The target is a flavin reductase family protein from Acetobacter tropicalis.

Target sequence: MTTLTSDAFRHAMSHFATGVAVVTARGEDGEQGATISALSSVSLDPLMLLICLNRKSSTCRAIEQSGRFGVSILRQSQGAVALHFAGPAKDKQFDDYCVRQEDGLFFVCDALVQIGVEVV

Starting nanobody, numbered sequentially along the chain: QVQLVESGGGLVQAGGSLKVSCAASGRTSDVIVYAWFRQAPGKEREFVSGILIQGLAYYADSVKGRFTISRDNTKNTVSLQMDSLKPEDTAVYYCAAGLNSEVHFDDEDNYDYWGQGTQVTVSS

Co-folded model of the target and the binder:
Amino acid sequence: MTTLTSDAFRHAMSHFATGVAVVTARGEDGEQGATISALSSVSLDPLMLLICLNRKSSTCRAIEQSGRFGVSILRQSQGAVALHFAGPAKDKQFDDYCVRQEDGLFFVCDALVQIGVEVV
Amino acid sequence: QVQLVESGGGLVQAGGSLKVSCAASGRTSDVIVYAWFRQAPGKEREFVSGILIQGLAYYADSVKGRFTISRDNTKNTVSLQMDSLKPEDTAVYYCAAGLNSEVHFDDEDNYDYWGQGTQVTVSS
Repeated sequence: MTTLTSDAFRHAMSHFATGVAVVTARGEDGEQGATISALSSVSLDPLMLLICLNRKSSTCRAIEQSGRFGVSILRQSQGAVALHFAGPAKDKQFDDYCVRQEDGLFFVCDALVQIGVEVV
Repeated sequence: QVQLVESGGGLVQAGGSLKVSCAASGRTSDVIVYAWFRQAPGKEREFVSGILIQGLAYYADSVKGRFTISRDNTKNTVSLQMDSLKPEDTAVYYCAAGLNSEVHFDDEDNYDYWGQGTQVTVSS
């Protein structure tokens, strides 16, 4: 088992400086996901990142319900995935876009970086 | 605050082209997404096109292939090139800007600032 180091975290976050990410979570209404265009490193000890979601969004509700979420930093080639999760169909085609882990988190397939996050 | 001013509207014959522009001023460094919406008389305002500051663009199905959204970072302008115009495209076109990190192109609630609109009229 490897623990995420502050250097690895800084490296992962550096990939976001010019890109987009997808936030994913499973709540009472199932799997949710949304494209985000802002992601900030807040702390290196403890490791913390910041995302801001619309309070009314289904993804925000899923995160509130589960206390956990995935962040997938997308490759430049994945513009279509970003559009999918930013558009009207974003909540309906997770099997086509995501890989699921045993712990219940899920992420965009082949993303540049995949980070599991617990809400504090 | 962000101020948005649209220009370039006018009267054009069906099949013609028109470019509308949106000049953004104020704290534009906080903007994440720009979009165009339109509202025809008696109809709900509808999404036309949007663009992330990174350049990723999204289009409503009714305009895809005919309209092109672009952004000029140097001049803080967002433009909508409208080709092959139809009478159904007649509307007031609104520029919108969103500061929210969560992107929902076609959701009006995703946008924090709105221009006053520019009229586009397409005659047959």

All structures and outcomes are computational predictions, with no experimental measurement behind them.

The first trial combines V103T and H104A in the binder's CDR3. V103 pairs its backbone with target T35 and rests against A86, while H104 contacts target K90. The result is a large predicted loss. T103 keeps the valine's contacts, but A104 only grazes target A86, and binder Q54 loses a hydrogen bond to target S37. Either the added polarity or the missing histidine ring could be responsible.

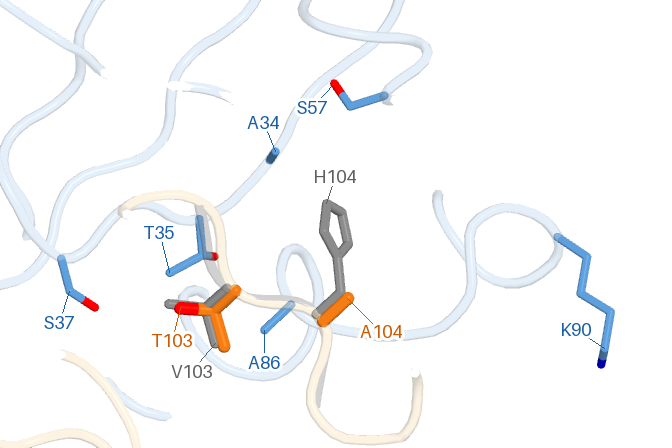
V103T and H104A near target T35, A86 and K90, with old side chains gray, new ones orange and target residues blue. These views use one predicted model apiece and draw its polar contacts as dashes; the description keeps to bonds found in a majority of the models.

The second trial pairs A57G, at a CDR2 residue that brushes target L83, with V103A, beside target T35 and A86. Predicted binding is sharply reduced, and the variant cannot be placed reliably. Both replacements of V103 remove hydrophobic surface, which may matter, although neither is tested alone.

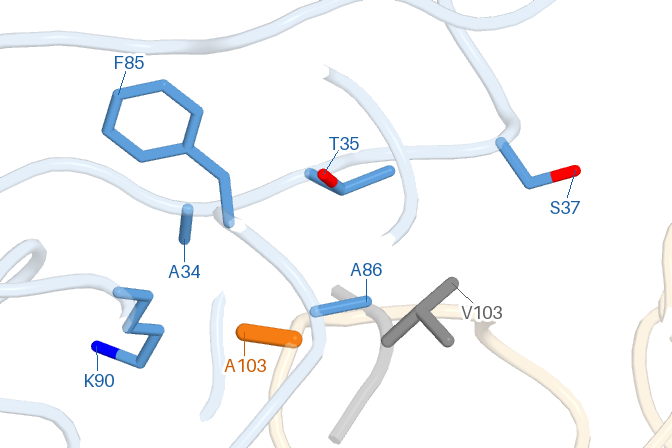
V103A, superimposed on the earlier design's pose, near target T35 and A86.

L56N replaces a CDR2 leucine that lies against target G79 and L83. It comes out behind in the prediction. The asparagine only skims these residues and target V20, and binder Q54 loses its bond to target S37. A polar amide probably suits this nonpolar helix face less well than leucine.

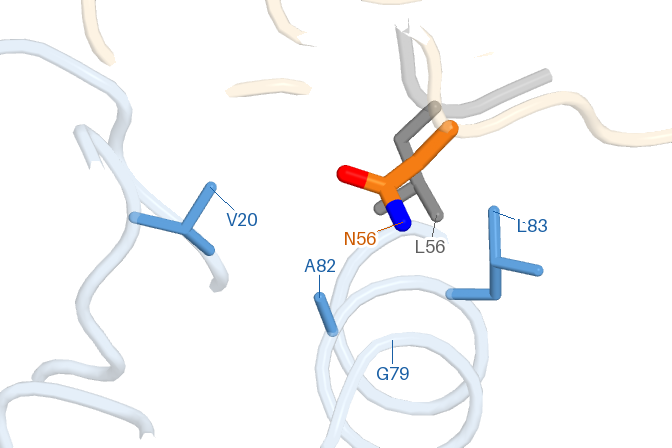
L56N beside target V20, G79 and L83.

S101P and F105Y are next tried together. Binder S101 hydrogen-bonds to the backbone of target S37 and C52 and contacts A38; binder F105 covers target L83 and A86 and shares a backbone bond with the latter. Predicted binding is reduced. The tyrosine preserves its predecessor's contacts, whereas proline touches C52 without bonding to it, and Q54 again loses its S37 bond. Removal of the serine hydroxyl is a plausible cause, though the tyrosine may contribute.

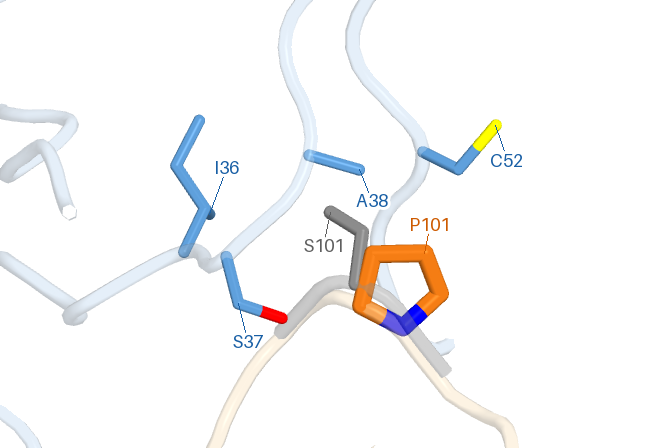
S101P beside target S37, A38 and C52.

The starting sequence then receives I53G and N100S. I53 in CDR2 has no persistent target contact, and N100 in CDR3 only brushes target N54. There is a predicted gain, and the variant becomes the working design. Neither new residue makes a steady contact here, and binder Q54 loses its bonds to target G19 and S37, so the contacts do not explain the improvement.

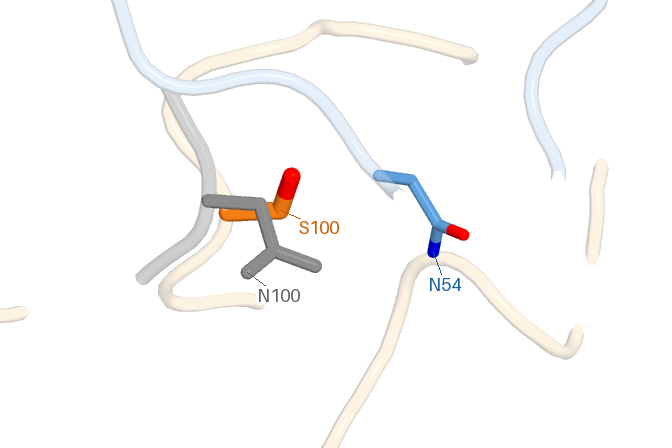
N100S beside target N54.

The sixth trial introduces S101G and F105V, changing the serine bonded to target S37 and C52 and the ring over target L83 and A86. This variant falls far behind in the prediction and has no dependable binding pose. Loss of the hydroxyl, greater loop flexibility and a smaller hydrophobic surface could each play a part.

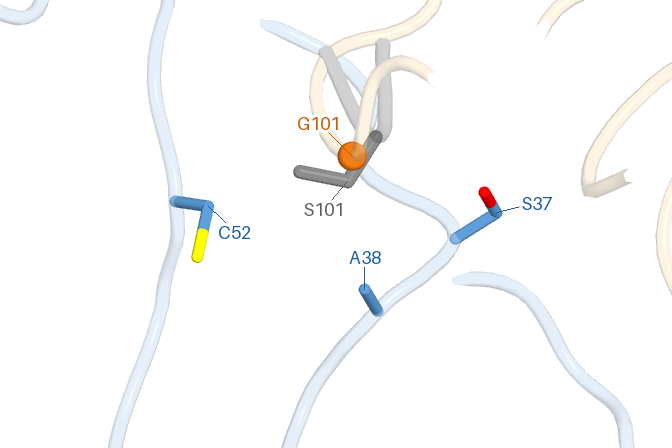
S101G with target S37, A38 and C52.

D106M alters a CDR3 aspartate resting against target P88. Predicted binding is improved, and the mutation is kept. Methionine retains that contact, and binder Y58 gains one with target G87, although binder L56 and H104 lose their packing against target L83 and K90, respectively. A nonpolar chain is probably a better partner for the proline ring than a carboxylate, which is costly to desolvate.

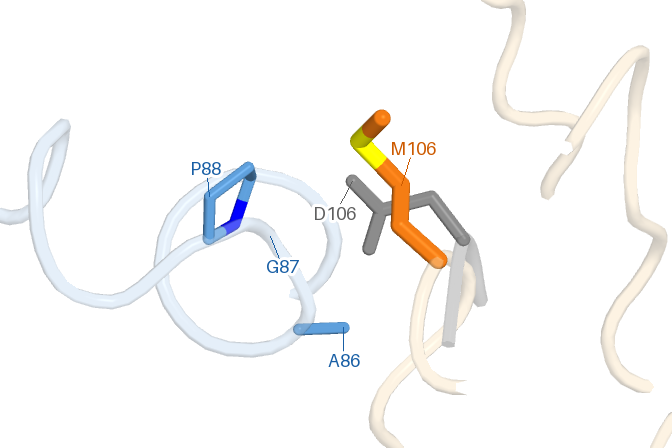
D106M beside target A86, G87 and P88.

In CDR1, I32P replaces an isoleucine in marginal contact with target S37. The variant comes out ahead in the prediction and is carried forward. Proline touches S37 just as lightly, but binder S101 adds a hydrogen bond from its backbone to that residue, and binder V103 now packs against target T35. The benefit may be indirect, with a stiffer CDR1 helping to seat CDR3.

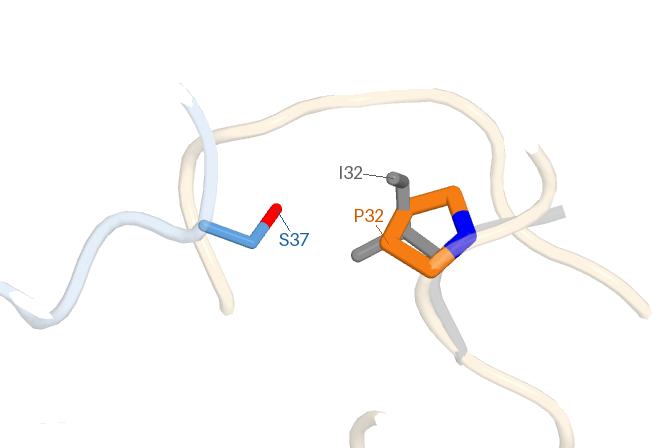
I32P beside target S37.

E102M changes a CDR3 glutamate that lies against target A34 and L53 and hydrogen-bonds to target S57 and the backbone of N54. A large predicted loss follows, with no convincing placement of the binder. Methionine has similar reach but cannot reproduce the carboxylate's hydrogen bonds, suggesting that these help anchor the loop.

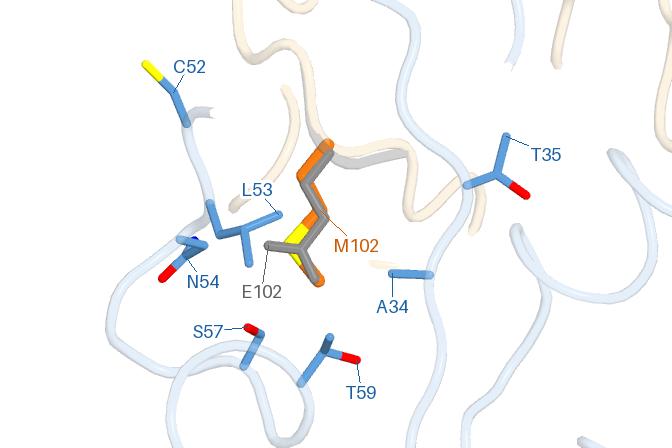
E102M among target A34, L53, N54 and S57.

S101T returns to the binder serine that engages target S37, A38 and C52. Predicted binding is essentially unchanged, and the working design keeps serine. Threonine reproduces every contact, probably because it retains the hydroxyl, and its extra methyl group brings no evident advantage.

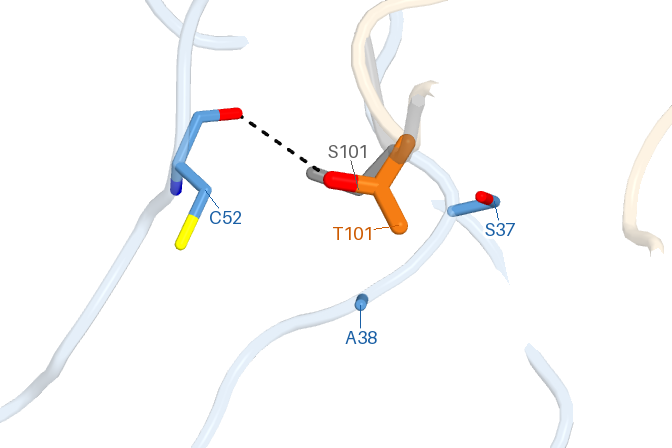
S101T beside target S37, A38 and C52.

L56Y places an aromatic ring at the CDR2 position that now rests on target G79. The variant finishes far behind in the prediction. Tyrosine contacts target V20 and G79, and binder L52 and H104 gain packing against target V20 and K90, respectively, while binder Y58 leaves target G87. The larger ring may shift the binder unfavorably despite the added contacts.

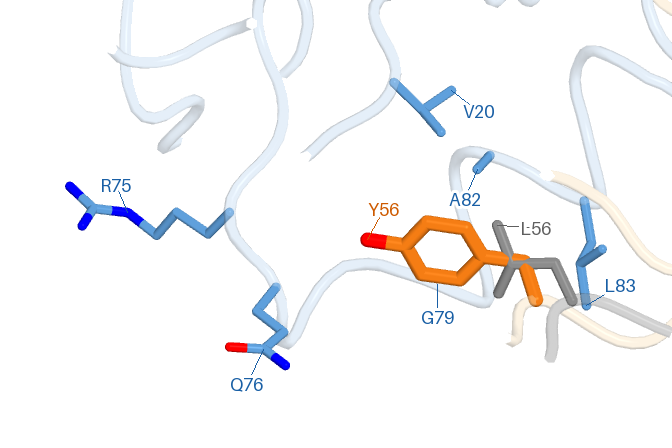
L56Y near target V20, G79 and L83.

Another trial joins Y58F with S100G. In the working design, Y58 lies against target L83 and G87, and S100 by now donates or accepts a hydrogen bond at target N54. The pair gives a predicted loss. F58 keeps L83 but exchanges G87 for target P88, and G100 merely grazes target S37. Binder S101 also loses its bond to target C52 and trades packing on A38 for a hydrogen bond. Either missing hydroxyl, or the flexibility of glycine, could underlie the rearrangement.

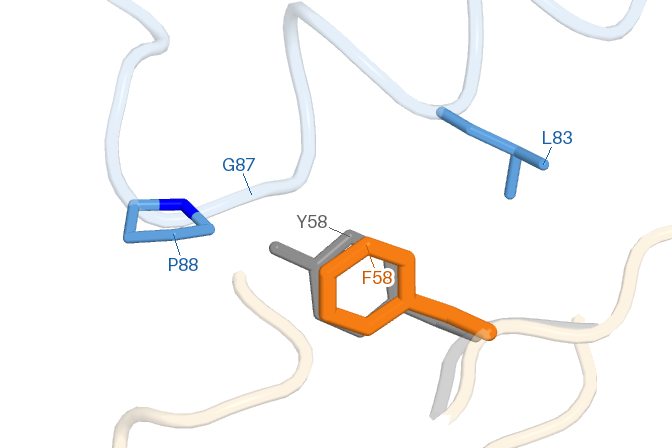
Y58F beside target L83, G87 and P88.

L52D puts a negative charge in place of a CDR2 leucine that lightly touches target V20, T35 and S37. Predicted binding is greatly reduced, and no reliable complex emerges. Although its contacts are slight, the leucine may occupy a sheltered space where charge is poorly tolerated.

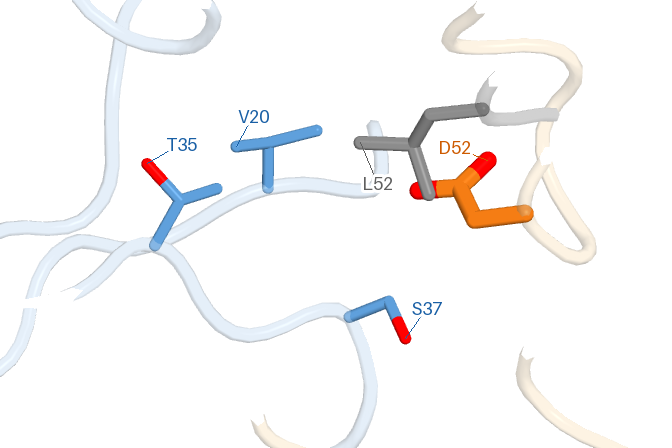
L52D near target V20, T35 and S37.

L56R exchanges the binder leucine against target G79 for a long, positively charged residue. The predicted loss is large, and the pose becomes uncertain. Together with the asparagine and tyrosine results, this suggests that the site prefers a nonpolar side chain of moderate size.

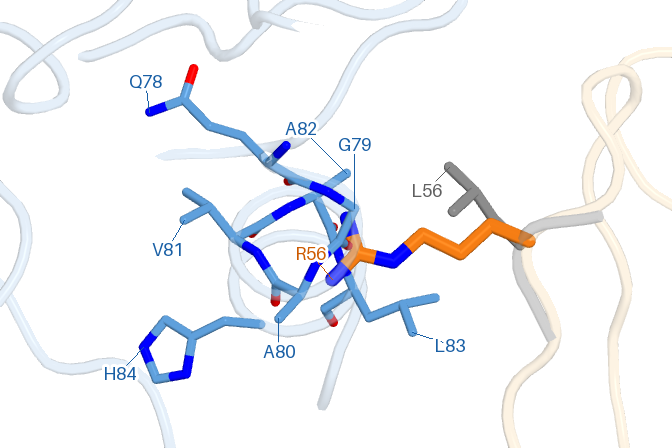
L56R, superimposed on the earlier design's pose, near target G79, A82 and L83.

S100N and F105Y modify the binder serine bonded to target N54 and the phenylalanine over target L83 and A86. Predicted binding is much reduced. N100 loses the bond and only brushes target S37. Y105 adds a bond to the L83 backbone and a contact with target G87, which binder Y58 gives up, while binder L52 and L56 settle against target V20. The lost N54 bond may matter, but tyrosine at 105 also appears in an earlier loss, and the effects cannot be separated.

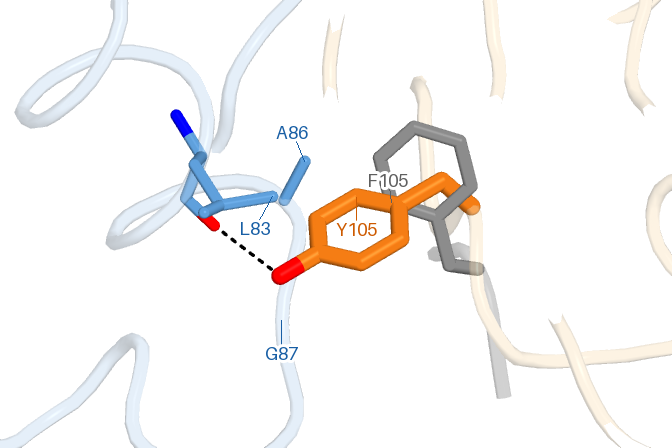
F105Y beside target L83, A86 and G87.

S100N is also combined with L52K, changing both the partner of target N54 and the leucine near target V20, T35 and S37. The variant comes out far behind in the prediction, without a trustworthy pose. This fits an intolerance of either charge at position 52, although asparagine at 100 could share responsibility.

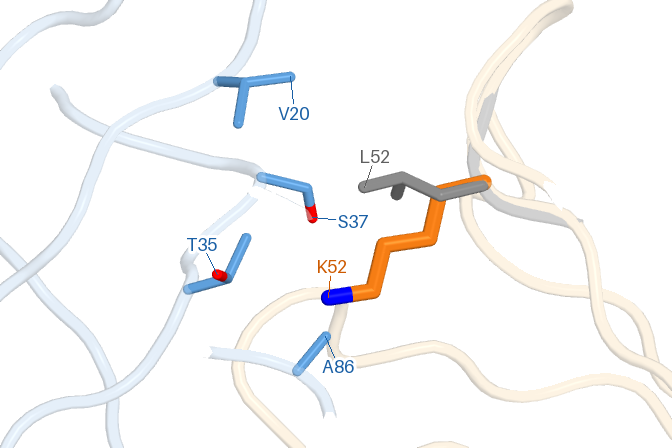
L52K, superimposed on the earlier design's pose, near target V20, T35 and S37.

The best design overall carries I32P, I53G, N100S and D106M. It shows a large predicted gain over the start, and its interface is modelled with confidence.

Final sequence: QVQLVESGGGLVQAGGSLKVSCAASGRTSDVPVYAWFRQAPGKEREFVSGILGQGLAYYADSVKGRFTISRDNTKNTVSLQMDSLKPEDTAVYYCAAGLSSEVHFMDEDNYDYWGQGTQVTVSS

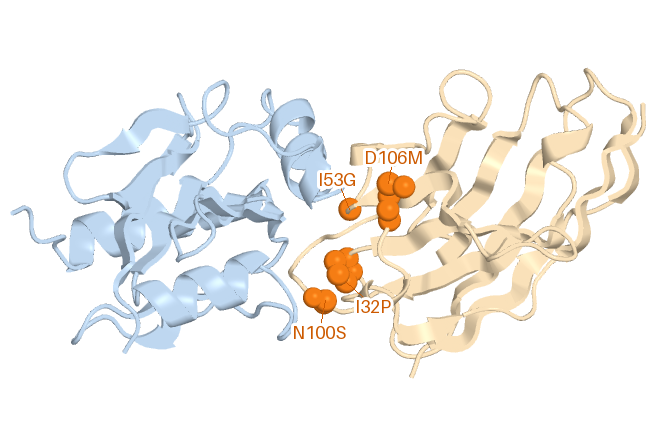
The final complex, with the target pale blue, the binder pale orange and side chains that differ from the start as orange spheres.

The predictions favor a binder whose CDR3 pairs its backbone with target T35, S37 and A86. The polar part of this loop does best with serine at 100 facing target N54, serine or threonine at 101 reaching target C52, and glutamate at 102 bonding to target N54 and S57. Its hydrophobic part uses V103, F105 and M106 to cover target T35, L83, A86 and P88, supported by L56 and Y58 from CDR2. Proline at 32 is favored despite little direct contact. The preferences at binder positions 53, 58, 100, 103, 104 and 105 rest on paired mutations and are less certain. The predictions argue against charge at 52, polar or bulky residues at 56, and removal of the hydrogen-bonding side chains at 100 to 102.